# Editing a helical minibinder against a DUF1858 domain-containing protein

The target was a DUF1858 domain-containing protein from Bacteria division WOR-3, and the sequence used may be just one domain of it. The starting design was a minibinder of 78 residues. All structures and binding effects described here were computed, and none should be taken as an experimental result.

Target sequence: MEITEDTKIEDLLKQYPSLVRVFIAHGLPCLVCGNPFWGTIRELSDKHDVNLEKLLEKLNKEKQTIDEKK

Starting design: SMELRRLDREARMRFNRLLKAVAALPDDRLLADARQASGASYSRIMDAKRQGRSEEEIKQLYRAYFRVLRIYERLANQ

Predicted starting complex, target first:
């Protein structure tokens, strides 16, 4: 499954908890939500002025690494 | 109020510091637990604000939130 800008962050992190590290590396801690973040990757990136294309590239690369170790 | 804004700024800053510290560890479960527990406690603060609870009640919820952060800060140092 490919991670896109419409992927919901909490759904992603339920399946791939370690990907939170990618968000942290891009300056996107999910703490502003306080709650399970229900927004999409696009919505979070828009709030924080982050390069969405580079974020998605890194998320998909790390997801593939996780999937290959299964 | 000015005091509640100060508490919220501190809450956000300490959570960011905690999450960075835990993310540097190889323990994925601790990272997920720290994120979930802190988020749940912070939600109780937001709910209290939406419900119009008193300032004193909301301050007590911030104190509870800081206690949750301290638990994970201690675990991250083991």
């Amino acid at each position: 499954m490919e991670i896109t800008e419409d992927t919901k962050i909490e759904d992603l992190l339920k399946q791939y908890p370690s990907l939170v590290r990618v968000f942290i590396a891009h300056g996107l801690p999910c703490l502003v939500c306080g709650n399970p973040f229900w927004g999409t990757i696009r919505e979070l990136s828009d709030k924080h002025d982050v390069n969405l294309e580079k974020l998605l590239e890194k998320l998909n690369k790390e997801k593939q690494t996780i999937d290959e170790k299964k | 109020s000015m005091e509640l804004r100060r508490l919220d700024r501190e809450a956000r800053m300490r959570f960011n510091r905690l999450l960075k510290a835990v993310a540097a560890l190889p323990d994925d479960r601790l990272l997920a637990d720290a994120r979930q527990a802190s988020g749940a406690s912070y939600s109780r603060i937001m709910d209290a604000k939406r419900q119009g609870r008193s300032e004193e009640e909301i301050k007590q919820l911030y104190r509870a939130y800081f206690r949750v952060l301290r638990i994970y800060e201690r675990l991250a140092n083991q």

The design met the target through its first two helices and the loop between them. On helix 1, binder F15, N16 and L19 rested on target L31, P29 and I24, respectively. Binder A23 and L25 made backbone hydrogen bonds to target R21, which also formed a salt bridge with binder D28.

Along helix 2, binder L31 lay against target V20 and R21, binder A32 against target P17, and binder Y42 against target G34. Binder R35 paired with target E10 and leaned on target L13.

Each round edited the binder and was compared with the incumbent, the best design up to that point.

## Round 1: S43N

Binder S43, on helix 2, only grazed target N35. With asparagine in its place, the modelled interaction was essentially unchanged, and the starting design stayed.

N43 brushed target G34 and P36, while binder N16 gained packing and a hydrogen bond to the backbone of target C30. These contacts brought no net advantage, and one small polar residue appeared to serve as well as another here.

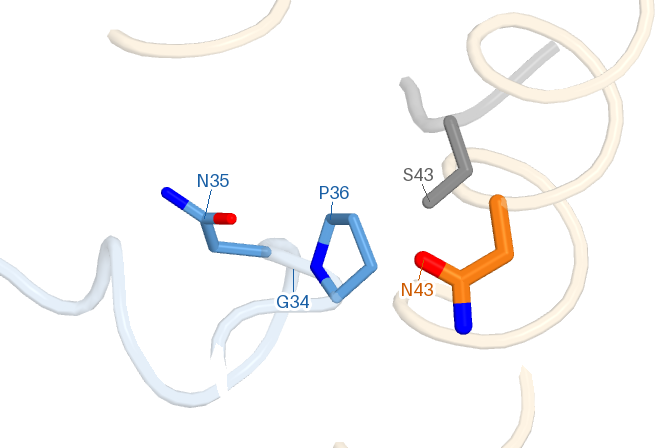
S43N near target G34, N35 and P36, with the old side chain gray, the new one orange and target residues blue. Dashes in these pictures mark polar contacts in a single prediction; a bond that most other predictions lack is treated as absent in the text.

## Round 2: D8N+Y72F

Neither binder D8 on helix 1 nor Y72 on helix 3 had a steady contact with the target. Editing them together produced a large predicted gain, and this variant became the incumbent.

The new residues also stayed clear of the target, but packing appeared elsewhere: binder L19 and R35 against target L31, and binder Y42 against target C33. Removing a charge and a hydroxyl may have subtly altered how the helices sat. That explanation is tentative, and neither edit can be credited alone.

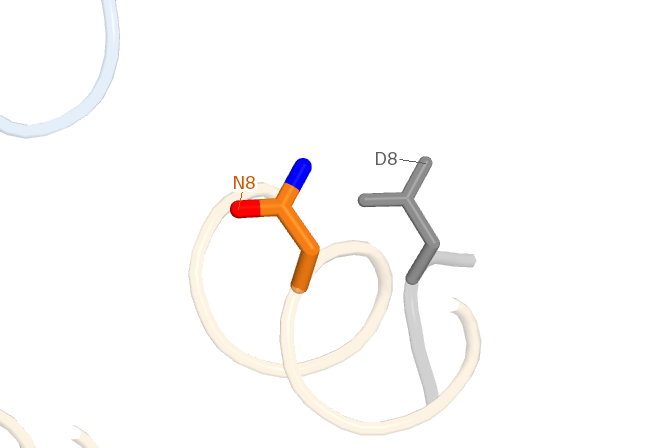
D8N, with no target residue close enough to be drawn.

## Round 3: A23W

Binder A23, near the end of helix 1, hydrogen-bonded through its backbone to target R21. Tryptophan there ranked far worse, and the edit was dropped.

The variant had no reliable bound arrangement. Because the original bond used the main chain, a larger side chain could add little to it, and the indole probably crowded the close approach it required.

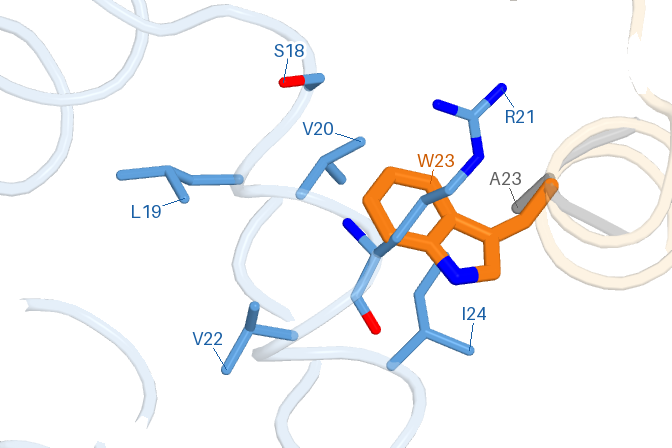
A23W laid onto the earlier design's pose, with target S18, L19, V20, R21, V22 and I24.

## Round 4: F15L+I45V

Binder F15 on helix 1 covered target L31, C33 and G34, whereas I45 on helix 2 made no lasting target contact. Shrinking both was computed to be highly unfavorable.

The binder could no longer be placed with confidence. Losing the aromatic ring against the target loop was a plausible cause, although I45V could have contributed by loosening the binder's own packing.

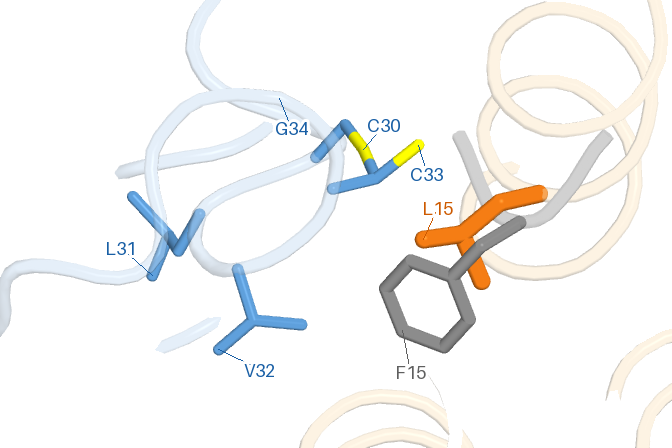
F15L with target C30, L31, V32, C33 and G34.

## Round 5: A23L

Leucine replaced binder A23, a backbone partner of target R21. The predicted loss was large, so alanine stayed.

No dependable complex emerged. Leucine is smaller than tryptophan and well suited to helices, so the result suggested that even moderate bulk was too much here.

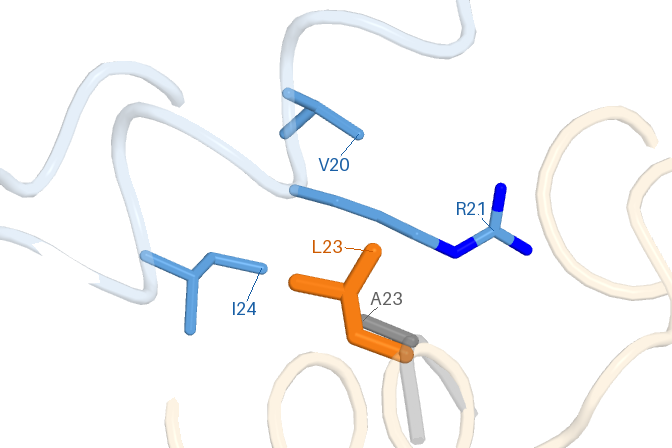
A23L laid onto the earlier design's pose, beside target V20, R21 and I24.

## Round 6: L19M

Binder L19 on helix 1 touched both target I24 and target L31. On changing it to methionine, the modelled interface deteriorated sharply.

M19 kept the contact with I24 but lost the one with L31. A salt bridge between binder R35 and target E10 returned without making up the difference. Leucine's branched tip probably spanned the two hydrophobic residues better than a slender, flexible chain could.

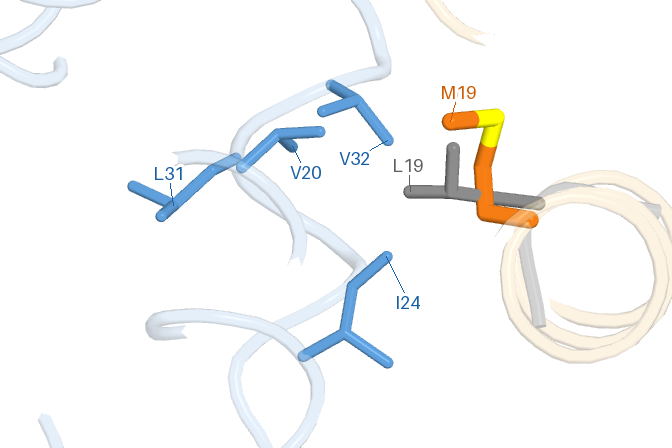
L19M among target V20, I24, L31 and V32.

## Round 7: D27E

Binder D27, in the loop between helices 1 and 2, made only glancing contact with target R21. Lengthening it to glutamate made the modelled interaction much weaker.

The binder's placement became uncertain, which so slight a contact does not explain. Aspartate often stabilizes turns and helix starts by bonding to nearby backbone, and it may have had that role here.

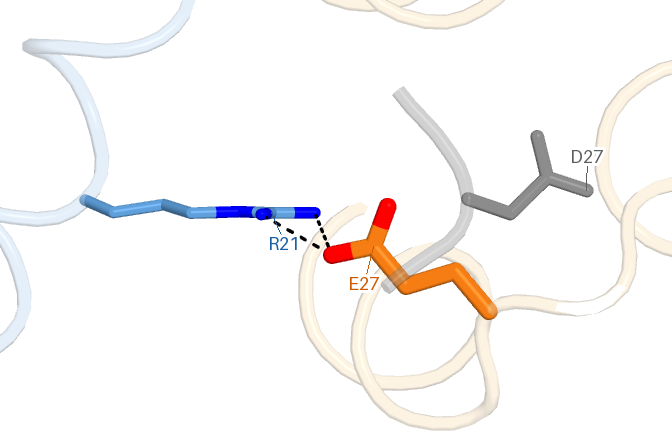
D27E near target R21.

## Round 8: L31T

The binder's L31, on helix 2, sat against target V20 and R21. The threonine variant ranked well below the incumbent.

It gave no trustworthy docked structure. Threonine is shorter and partly polar, so it probably could not cover the valine and the hydrocarbon stem of the arginine as leucine had.

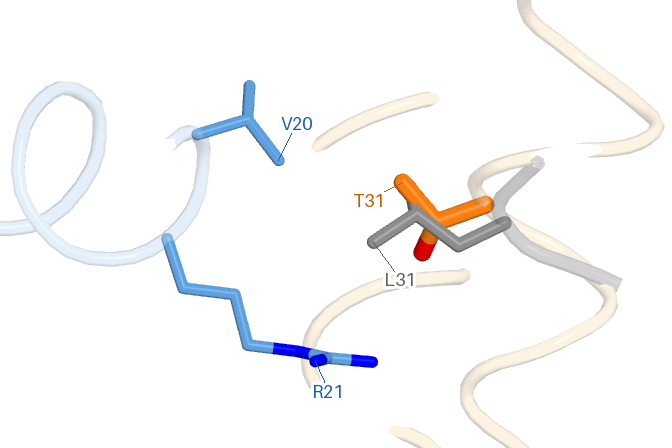
Binder L31T laid onto the earlier design's pose, with target V20 and R21.

## Round 9: A23Y

Tyrosine was placed at binder A23, where the backbone bonded to target R21. This was computed to be strongly unfavorable.

Once more the binding mode was unresolved. A hydroxyl on the ring offered no rescue, consistent with size being the problem for tryptophan, leucine and tyrosine alike.

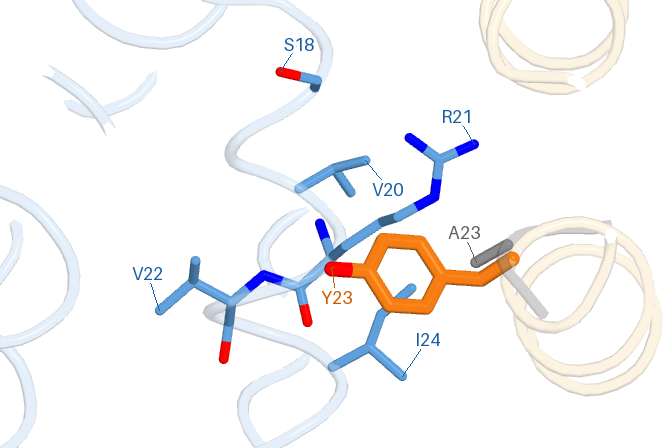
A23Y laid onto the earlier design's pose, with target S18, V20, R21, V22 and I24.

## Round 10: R35K

In the incumbent, binder R35 on helix 2 hydrogen-bonded to the backbone of target P17 and lay against target L31. Exchanging it for lysine brought a large predicted loss.

The model settled on no convincing complex, so positive charge was evidently not enough. Lysine lacks arginine's flat hydrogen-bonding end group and may have fitted poorly between a backbone carbonyl and a hydrophobic side chain.

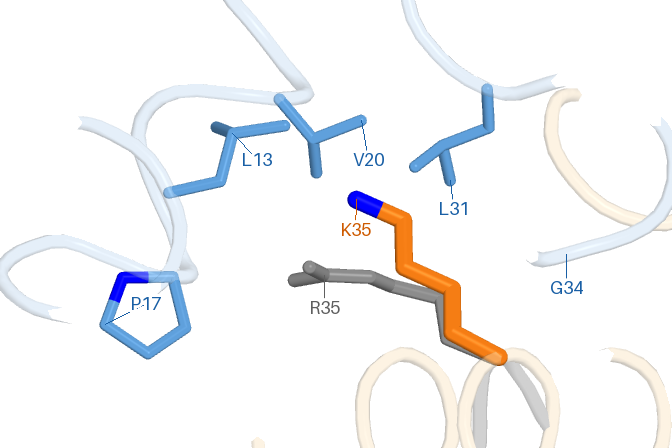
R35K laid onto the earlier design's pose, with target L13, P17, V20, L31 and G34.

## Round 11: D28W

Binder D28, early in helix 2, formed the salt bridge to target R21. With tryptophan substituted, the modelled interaction became far weaker.

W28 found no steady partner, the binder shifted, and binder L31 came away from target V20 and R21. The charge pair had probably helped hold the neighboring hydrophobic contact in register, though the added bulk may also have mattered.

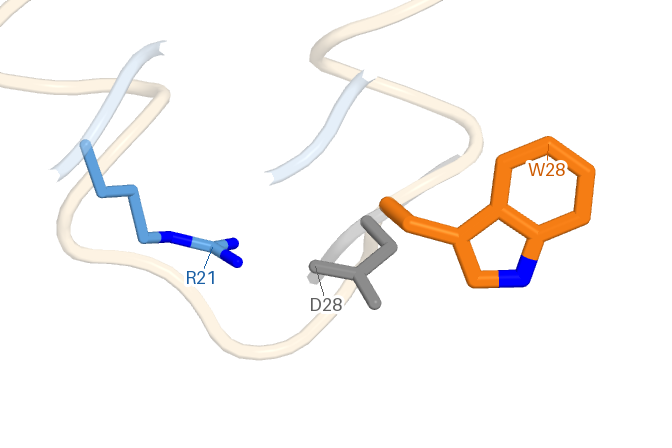
D28W with target R21.

## Round 12: F15V

Valine alone replaced binder F15, the ring lying across target L31, C33 and G34. The result ranked far worse than the incumbent.

No bound position was predicted with confidence. With no second edit involved, this pointed to position 15 itself, where valine was likely too short to cover the loop.

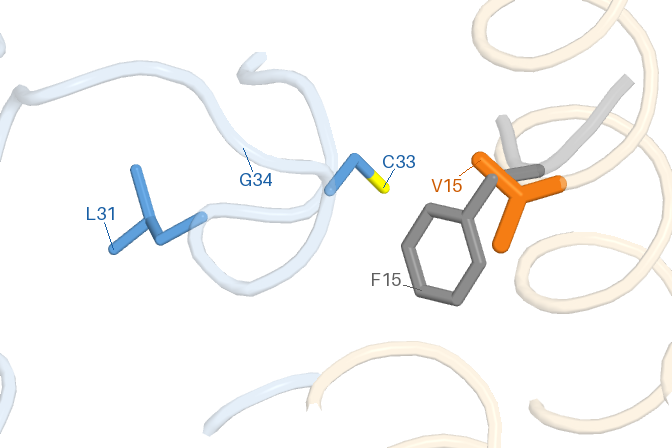
F15V with target L31, C33 and G34.

## Round 13: A23Y+D28E

Both edited binder residues engaged target R21, A23 through its backbone and D28 through its charge. The combination caused a severe deterioration of the modelled interface.

The docking was again uncertain. A23Y had done the same by itself, so this round said little about D28E except that it did not compensate.

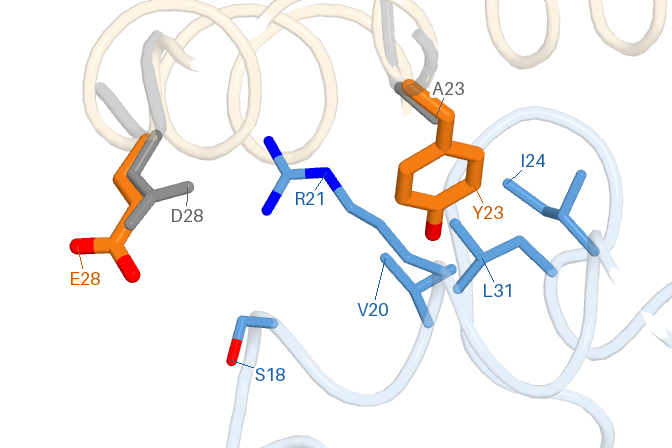
A23Y+D28E laid onto the earlier design's pose, with target S18, V20, R21, I24 and L31.

## Round 14: R35Q

Binder R35, which bonded to the target P17 backbone and touched target L31, was changed to glutamine. The modelled interaction grew stronger, and D8N+Y72F+R35Q became the incumbent.

Q35 preserved both contacts and added packing on target V20, while binder A32 settled against target P17. A shorter, neutral amide could apparently donate the hydrogen bond while fitting the hydrophobic surroundings more snugly. Together with the lysine result, this suggested that bonding geometry mattered more here than charge.

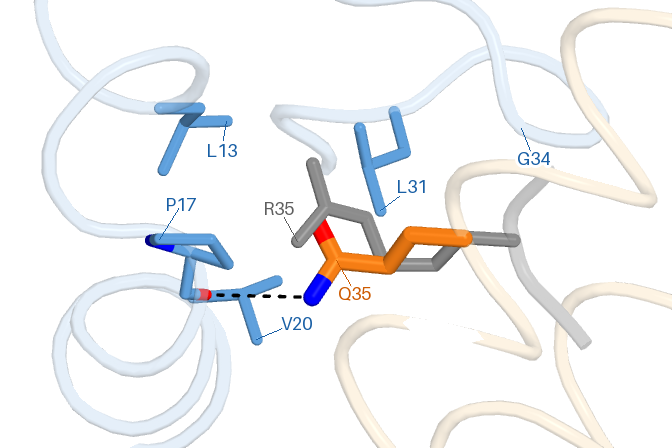
R35Q with target L13, P17, V20, L31 and G34.

## Round 15: F15I

Isoleucine took the place of binder F15, which still rested on target L31, C33 and G34. A large predicted loss followed, and phenylalanine was retained.

The complex could not be modelled reliably. As with valine, hydrophobicity alone seemed insufficient, probably because a broad, flat ring lies better against a loop where glycine leaves the backbone exposed.

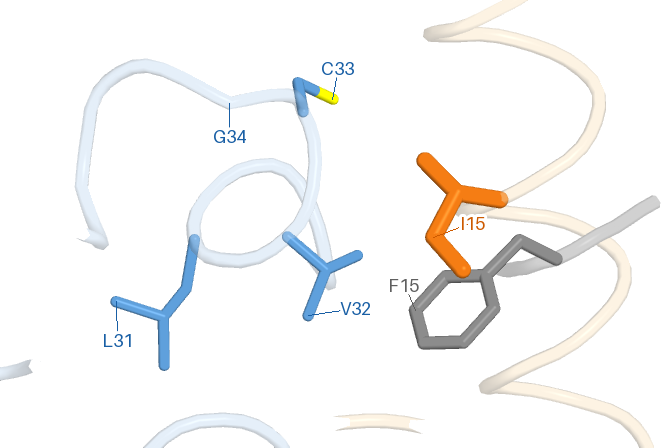
F15I with target L31, V32, C33 and G34.

## Round 16: D28E

Binder D28, the salt-bridge partner of target R21, was lengthened to glutamate on its own. The edit was computed to be unfavorable, though less so than tryptophan had been.

E28 still made the salt bridge, so the contacts alone did not explain the loss. The extra methylene may have added flexibility or worsened the geometry of the pair.

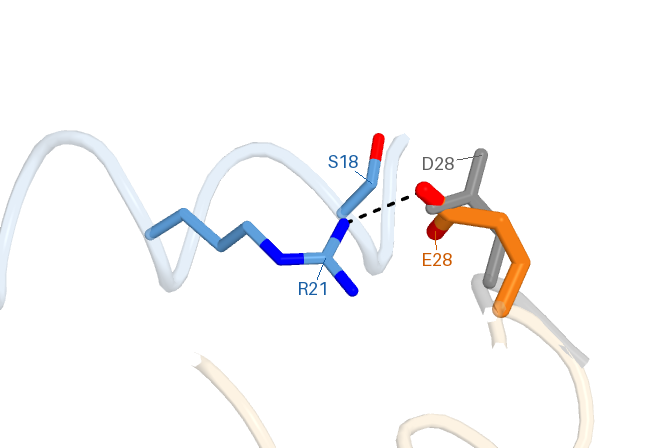
D28E with target S18 and R21.

## Round 17: D28Q+S43H

Binder D28 paired with target R21, and binder S43 by now hydrogen-bonded to target N35. Editing both made the modelled interface much poorer.

Q28 and H43 only skimmed those partners. Binder L31 and Q35 both lost target V20, and Q35 also lost its bond to the target P17 backbone. Removing polar anchors at both ends of this stretch of helix 2 probably loosened its middle, but the two effects could not be separated.

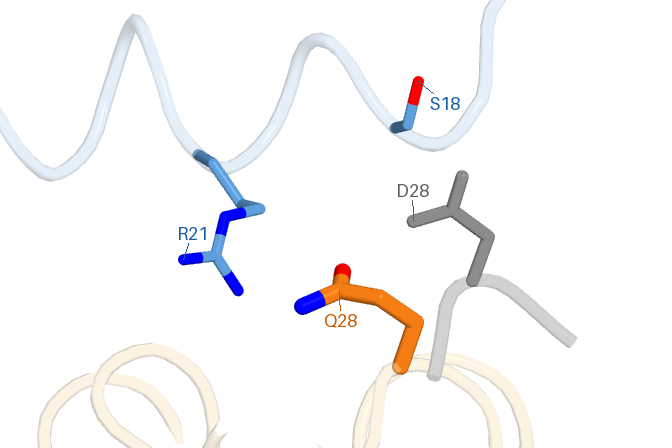
D28Q with target S18 and R21.

## Round 18: N16S+L31V

Binder N16 on helix 1 lightly brushed target L31, while the binder's own L31 rested on target V20 and R21. The double variant ranked far below the incumbent.

Its position on the target was left in doubt. Valine shares threonine's short, branched shape, so lost reach at position 31 would fit both results, although N16S may have played a part.

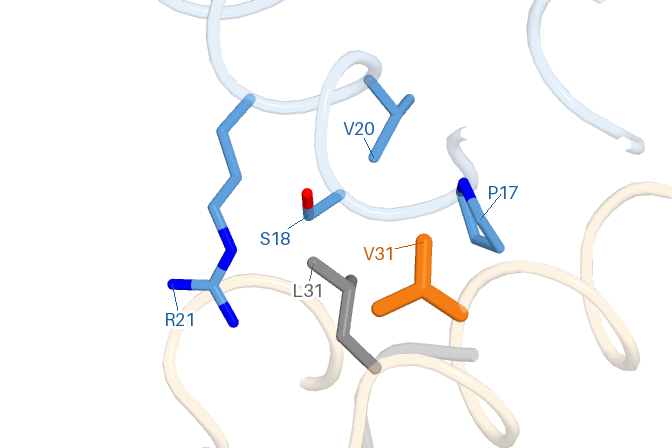
Binder L31V with target P17, S18, V20 and R21.

## Round 19: A32V+S38F

On helix 2, binder A32 sat against target P17, and binder S38 was in marginal contact with target C33 and G34. Enlarging both gave a large predicted loss, and the incumbent stood.

Neither new side chain held a steady target contact. Binder R12 also left target C33, and binder L25 lost its backbone bond to target R21. Added bulk at either position may have pushed the surfaces apart.

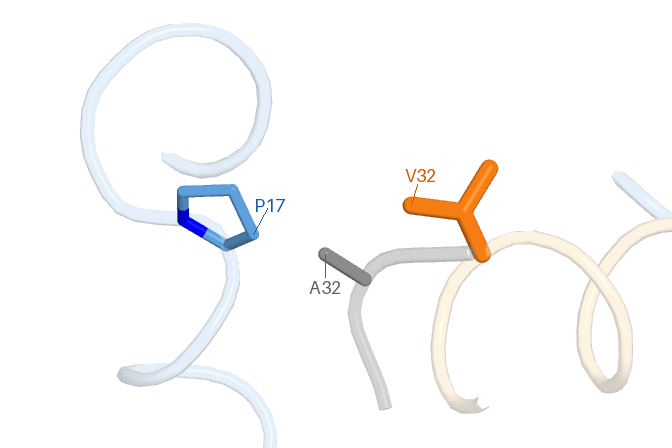
A32V with target P17.

## The final design

The best design came from round 14 and carried D8N+Y72F+R35Q. It ranked far better than the start, and its interface was predicted with confidence.

Final design: SMELRRLNREARMRFNRLLKAVAALPDDRLLADAQQASGASYSRIMDAKRQGRSEEEIKQLYRAYFRVLRIFERLANQ

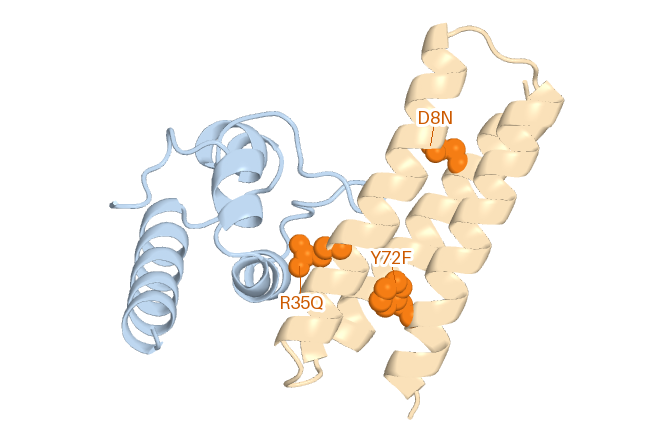
The whole final complex, with the target pale blue, the binder pale orange and side chains that differ from the start as orange spheres.

## What the predictions favor for this target

The modelled site combined a helical face, running from target P17 to I24, with the loop from target L31 to N35. Against the loop, the predictions favored an aromatic ring at binder F15. Binder R12, Y42 and Y65 also gathered around target C33, with Y65 bonding to its backbone, and binder S43 bonded to target N35. Of these four supporting positions, only 43 was varied.

On the helical face, leucine was preferred at binder position 19, spanning target V20, I24 and L31, and at binder position 31, covering target V20 and R21. Target R21 was best served by the short acid D28 and the backbone bonds of binder A23 and L25, with aspartate retained at position 27. At binder position 35, neutral glutamine was favored for bonding to the target P17 backbone amid hydrophobic neighbors.

The predictions argued against bulk at binder position 23, smaller aliphatic residues at 15, short side chains at 31, methionine at 19, lysine at 35, and lengthening or removing the acid at 28. Enlarging positions 32 and 38 together was also disfavored. Residues away from the interface deserved attention too, since the largest predicted gain came from D8N+Y72F, where neither side chain steadily touched the target.